The target is the mRNA interferase YafQ from Bacteroidota.

Target sequence: MFEVVFTGTFKKDYKRCIKHRLGISALDELIKQLEKTGTVPRTNKPHLLSGNLSGYWECHVKPDWLLIWLKDETNKVITLVGTGTHFDLFR

Starting nanobody, numbered sequentially along its chain: QLQLVESGGGLVQAGGSMRLSCAASGTFANWAVGWHRQAPGKQRELVAKILWGIPYYDDSVKGRFTISRDNTKNTVYLQMNSLKVEDTAVYYCAAAILFGLEPDYWGQGTQVTVSS

The structures and the changes in binding that follow are all computed predictions rather than measurements.

Our first candidate makes two substitutions in the nanobody, N30M and L101K, and the pair is predicted to be very harmful. Originally, N30 in CDR1 rests against the target's F6, and L101 in CDR3 lies across its D28 and E29. Lysine might seem a natural partner for those acids, yet the variant cannot be placed reliably on the target. The starting design remains the incumbent, our best so far.

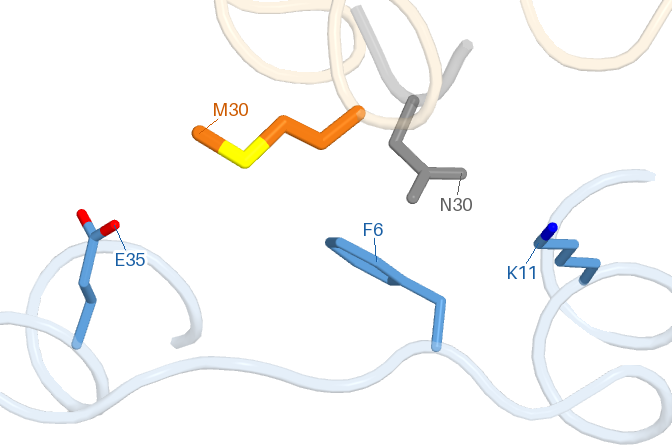
N30M, laid onto the earlier design's pose, with the old side chain gray, the new one orange, and target residues F6, K11 and E35 blue. Dashes in these pictures mark polar contacts in a single prediction; the text counts only contacts that most of the models share.

Next come G53D and Y56I, both in CDR2, and together they are predicted to be helpful. Position 53 has no steady contact with YafQ before or after, while position 56 goes from having none to grazing the target's I18. So faint a touch hardly explains the gain. Both substitutions enter the incumbent.

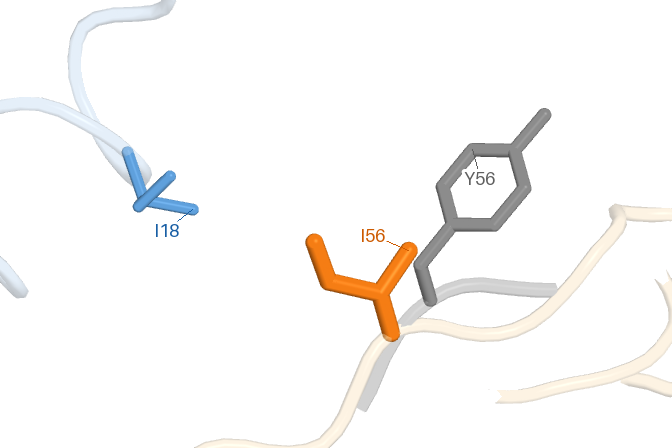
Y56I beside the target's I18.

The third candidate is L98F alone, in CDR3, and it is predicted to be severely harmful. The leucine sits among the target's F6, Y14, D28 and I31, and with phenylalanine no dependable binding mode emerges. Both side chains are hydrophobic, so this site probably cares about shape as well.

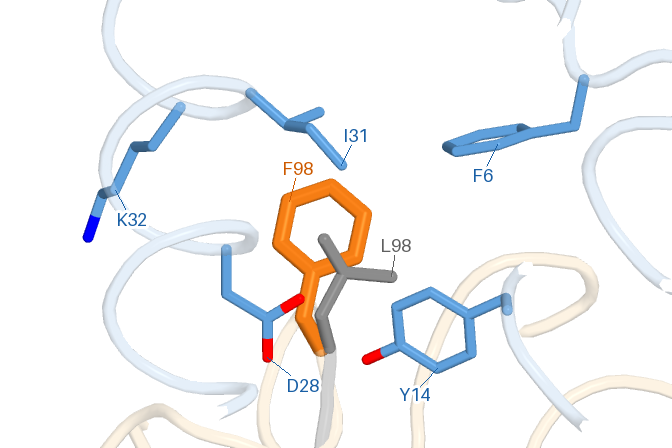
L98F among target residues F6, Y14, D28, I31 and K32.

Now take W52F with F99L, a combination predicted to do great harm. In CDR2, W52 spreads over the target's F6, K11 and Y14. In CDR3, F99 meets the target's Y14 and I18, with a backbone hydrogen bond to Y14. Both side chains shrink and the pose becomes uncertain, but we cannot assign the loss to either from this candidate.

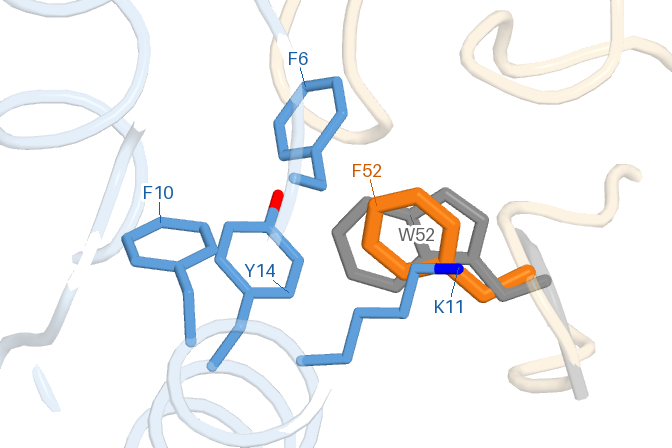
W52F with the target's F6, F10, K11 and Y14.

Pairing I54W with G100A is predicted to be strongly harmful. The incumbent's I54, in CDR2, leans on the target's K15, while G100, in CDR3, makes backbone hydrogen bonds to its S25 and D28. The variant has no convincing placement. Tryptophan may be too bulky, or alanine may disfavor a backbone shape that glycine adopts easily.

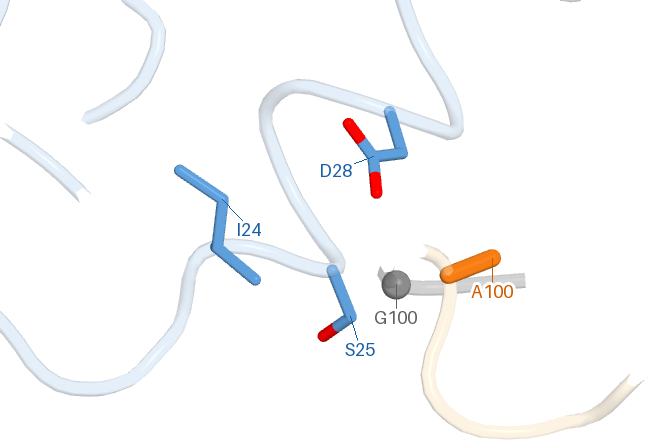
G100A near target residues I24, S25 and D28.

What about L51F with G100I? The predicted harm is large. L51 in CDR2 normally touches the target's Y14, and G100 supplies the hydrogen bonds just described. Both positions grow, with isoleucine branching right beside the backbone, but we get no trustworthy complex in which to separate their effects.

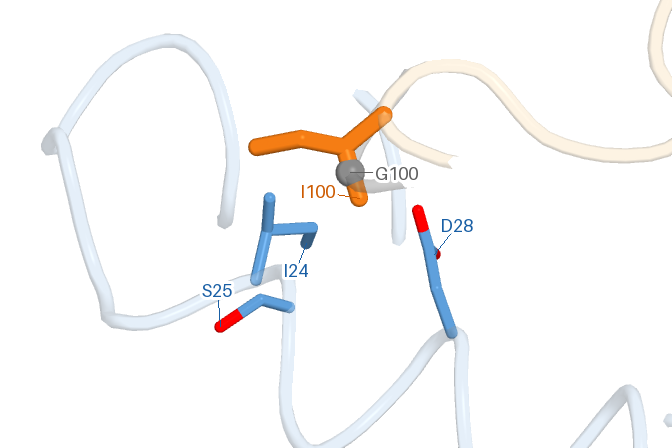
G100I with the target's I24, S25 and D28.

The seventh candidate combines W52F and L98G, and is predicted to be very harmful. Both original residues contact the target's F6 and Y14, so the substitutions trim hydrophobic surface from the same aromatic patch. That could be why the nanobody no longer finds a clear position.

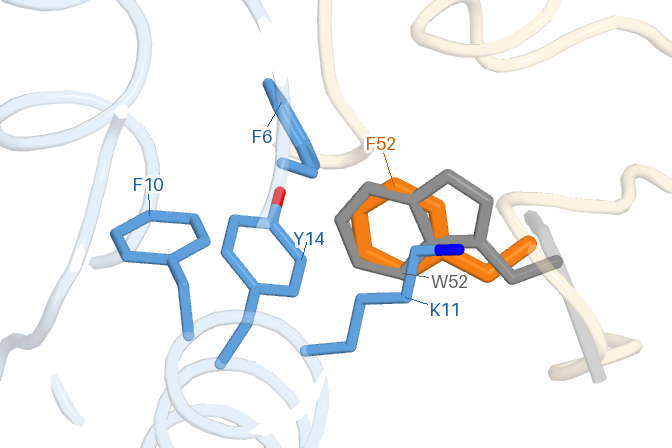
W52F alongside target residues F6, F10, K11 and Y14.

Within CDR3, L98V and L101Q together are predicted to cause severe harm. Valine shortens the side chain that reaches the target's F6 and I31, and glutamine puts a polar group where the incumbent's L101 lies along the target's D28, E29 and K32. The new contacts are unresolved, though poorer nonpolar packing is a plausible cause.

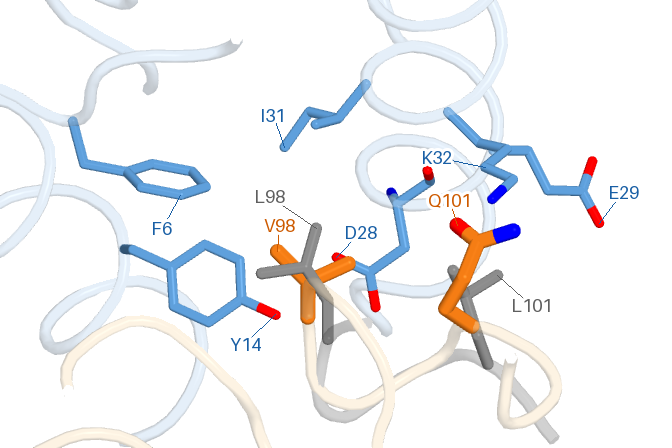
L98V and L101Q with target residues F6, Y14, D28, E29, I31 and K32.

At the same positions, L98F with L101S is predicted to be highly harmful. Neither leucine's contacts have a reliable counterpart in the variant. Since L98F was enough to unsettle the complex alone, we learn little about serine except that it offers no rescue.

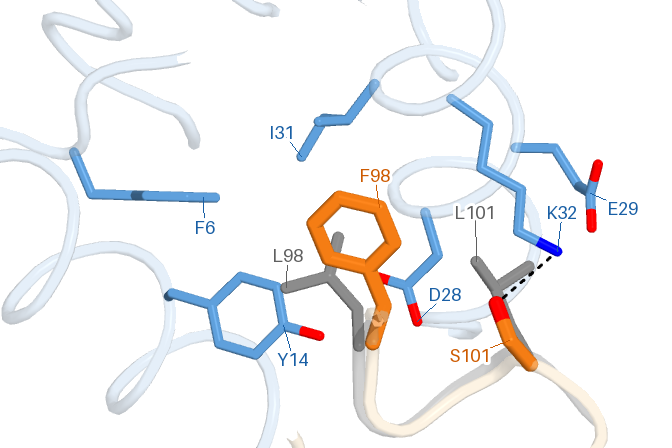
L98F and L101S with the target's F6, Y14, D28, E29, I31 and K32.

The tenth candidate brings together F28I and F99L, and is predicted to be very helpful. The nanobody's position 28, in CDR1, makes no lasting target contact with either side chain. L99 preserves what phenylalanine did, touching the target's Y14 and I18 and keeping the backbone hydrogen bond to Y14. The additions appear in CDR2, where D53 forms a salt bridge with the target's K15 and I54 now also reaches its Y14 and I18.

Perhaps the smaller side chains let the loops settle more closely, although neither substitution can take the credit alone. Recall that F99L fared badly alongside W52F, which now makes the loss of tryptophan the likelier culprit there. F28I and F99L both join the incumbent.

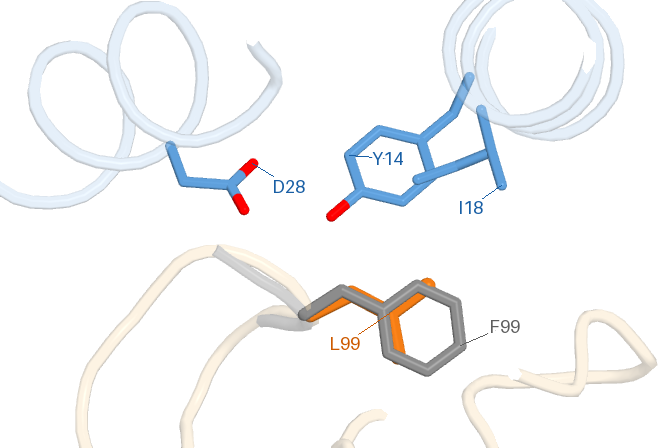
F99L beside target residues Y14, I18 and D28.

On this background, L99D with L101F is predicted to be strongly harmful. Aspartate puts a charge where leucine covered the target's Y14 and I18, and burying a charge against such surfaces is generally costly. Phenylalanine meanwhile adds a rigid ring at the position facing the target's D28, E29 and K32. Either might account for the poorly defined complex.

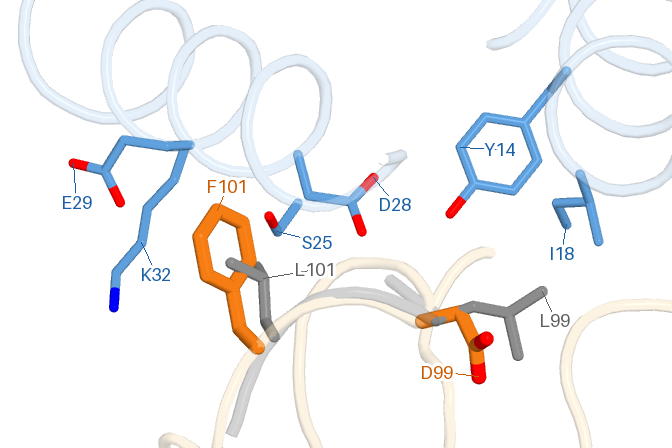
L99D and L101F with the target's Y14, I18, S25, D28, E29 and K32.

We turn to N30V and L101H, which are predicted to be very harmful together. Valine replaces the amide beside the target's F6, and histidine brings a polar ring to the leucine's place along its D28, E29 and K32. With no credible arrangement of the two proteins, the cause stays open.

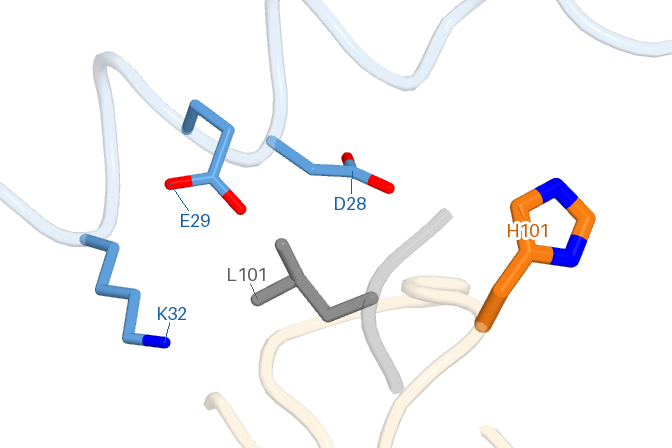
L101H near target residues D28, E29 and K32.

The next candidate carries a single CDR3 substitution, I97R, and it is predicted to be helpful. Isoleucine only brushes the target's E35. Arginine forms a salt bridge with that glutamate and also lies against the target's F6, plausibly making use of both its charge and its length. The neighboring L98 gives up contact with the target's Y14, but the balance is favorable, and the incumbent takes on R97.

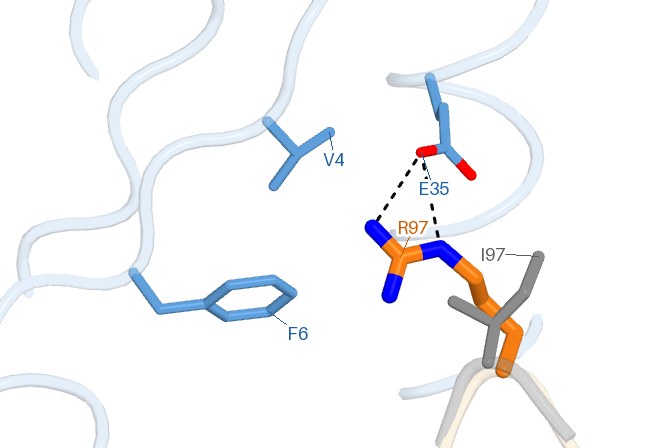
I97R with the target's V4, F6 and E35.

For L51I with G100P, the prediction is severe harm. Isoleucine moves the branch point of the side chain that meets the target's Y14. Proline restricts the backbone and removes its amide hydrogen, just where glycine bonds to the target's S25 and D28. That makes proline a reasonable suspect, though the modelled complex is too uncertain to confirm it.

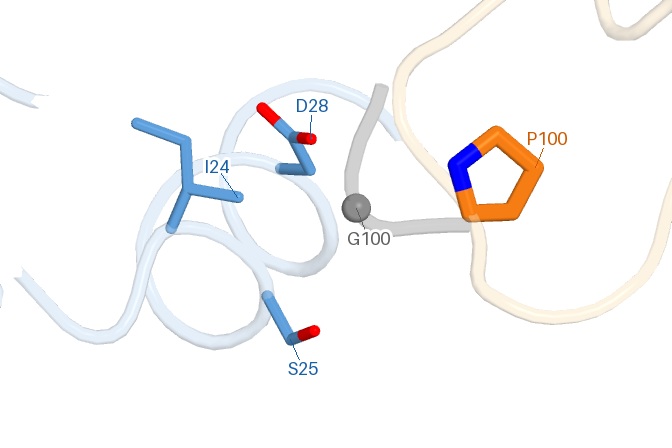
G100P, laid onto the earlier design's pose, with target residues I24, S25 and D28.

Now consider N30V with I56Y, which restores the starting tyrosine. The pair is predicted to be very harmful. This time we have a pose to inspect: V30 loses the asparagine's contact with the target's F6, while Y56 skims its I18 much as isoleucine did. Elsewhere, R97 lets go of the target's F6, and W52 of its F10. The pattern suggests that N30 helps organize this aromatic contact, though Y56 may contribute to the loss.

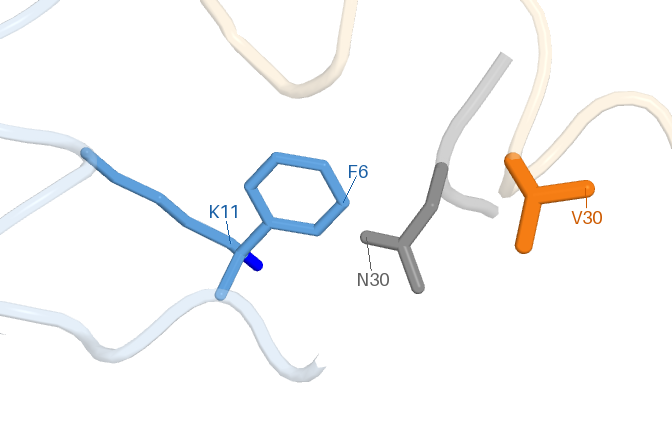
N30V beside the target's F6 and K11.

In CDR3, G100H together with L101N is predicted to be harmful. H100 contacts the target's I24 and S25 and retains the backbone hydrogen bond to D28, but loses the one to S25. N101 stays against the target's D28, reaches K32 and hydrogen bonds to E29. The target's K32 also gains a contact from R97 and a salt bridge from the nanobody's D104, while its I18 loses touch with I54.

So position 100 can accommodate a side chain, and new contacts do not guarantee better predicted binding. The lost hydrogen bond and hydrophobic contact may outweigh the additions. The incumbent stands.

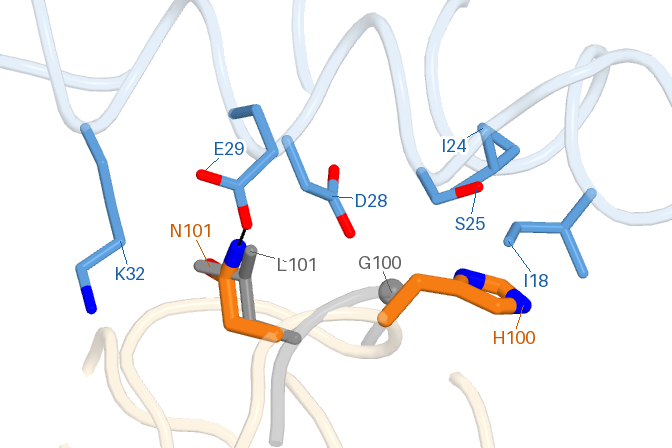
G100H and L101N with target residues I18, I24, S25, D28, E29 and K32.

The best design overall is therefore the thirteenth candidate, carrying F28I, G53D, Y56I, I97R and F99L. Its predicted binding is far better than that of the start.

Final sequence: QLQLVESGGGLVQAGGSMRLSCAASGTIANWAVGWHRQAPGKQRELVAKILWDIPIYDDSVKGRFTISRDNTKNTVYLQMNSLKVEDTAVYYCAAARLLGLEPDYWGQGTQVTVSS

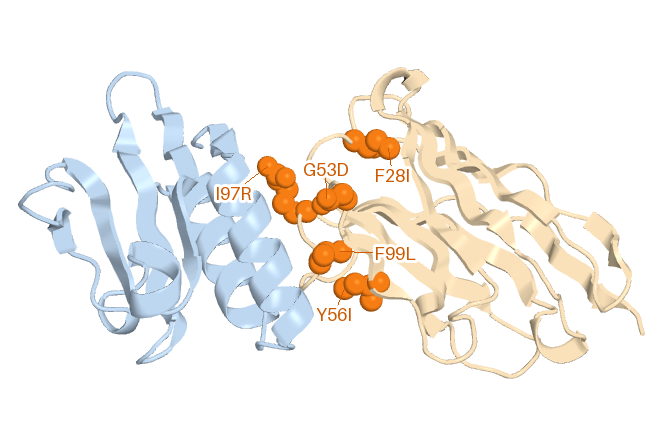
The whole final complex, with the target pale blue, the nanobody pale orange, and side chains that differ from the start as orange spheres.

What does YafQ want from a binder? The predictions favor well-fitted hydrophobic side chains over its F6, F10, Y14, I18 and I31. From CDR2, that means a broad tryptophan at 52, flanked by L51 and I54. From CDR3, it means leucines at 98 and 99, the latter keeping its backbone hydrogen bond to the target's Y14. CDR1 adds N30 against the target's F6, and the preferred continuation of CDR3 is glycine at 100, bonding through the backbone to the target's S25 and D28, then leucine at 101.

Around that core, the predictions favor complementary charges: arginine at 97 for the target's E35, and aspartate at 53 for its K15, although only the arginine's benefit is seen in isolation. They argue most directly against phenylalanine at 98. On the less certain evidence of paired substitutions, they also discourage shrinking W52 or L98, putting an acid at 99, and replacing N30, G100 or L101, even where a polar residue looks like a good match for the target's nearby acids.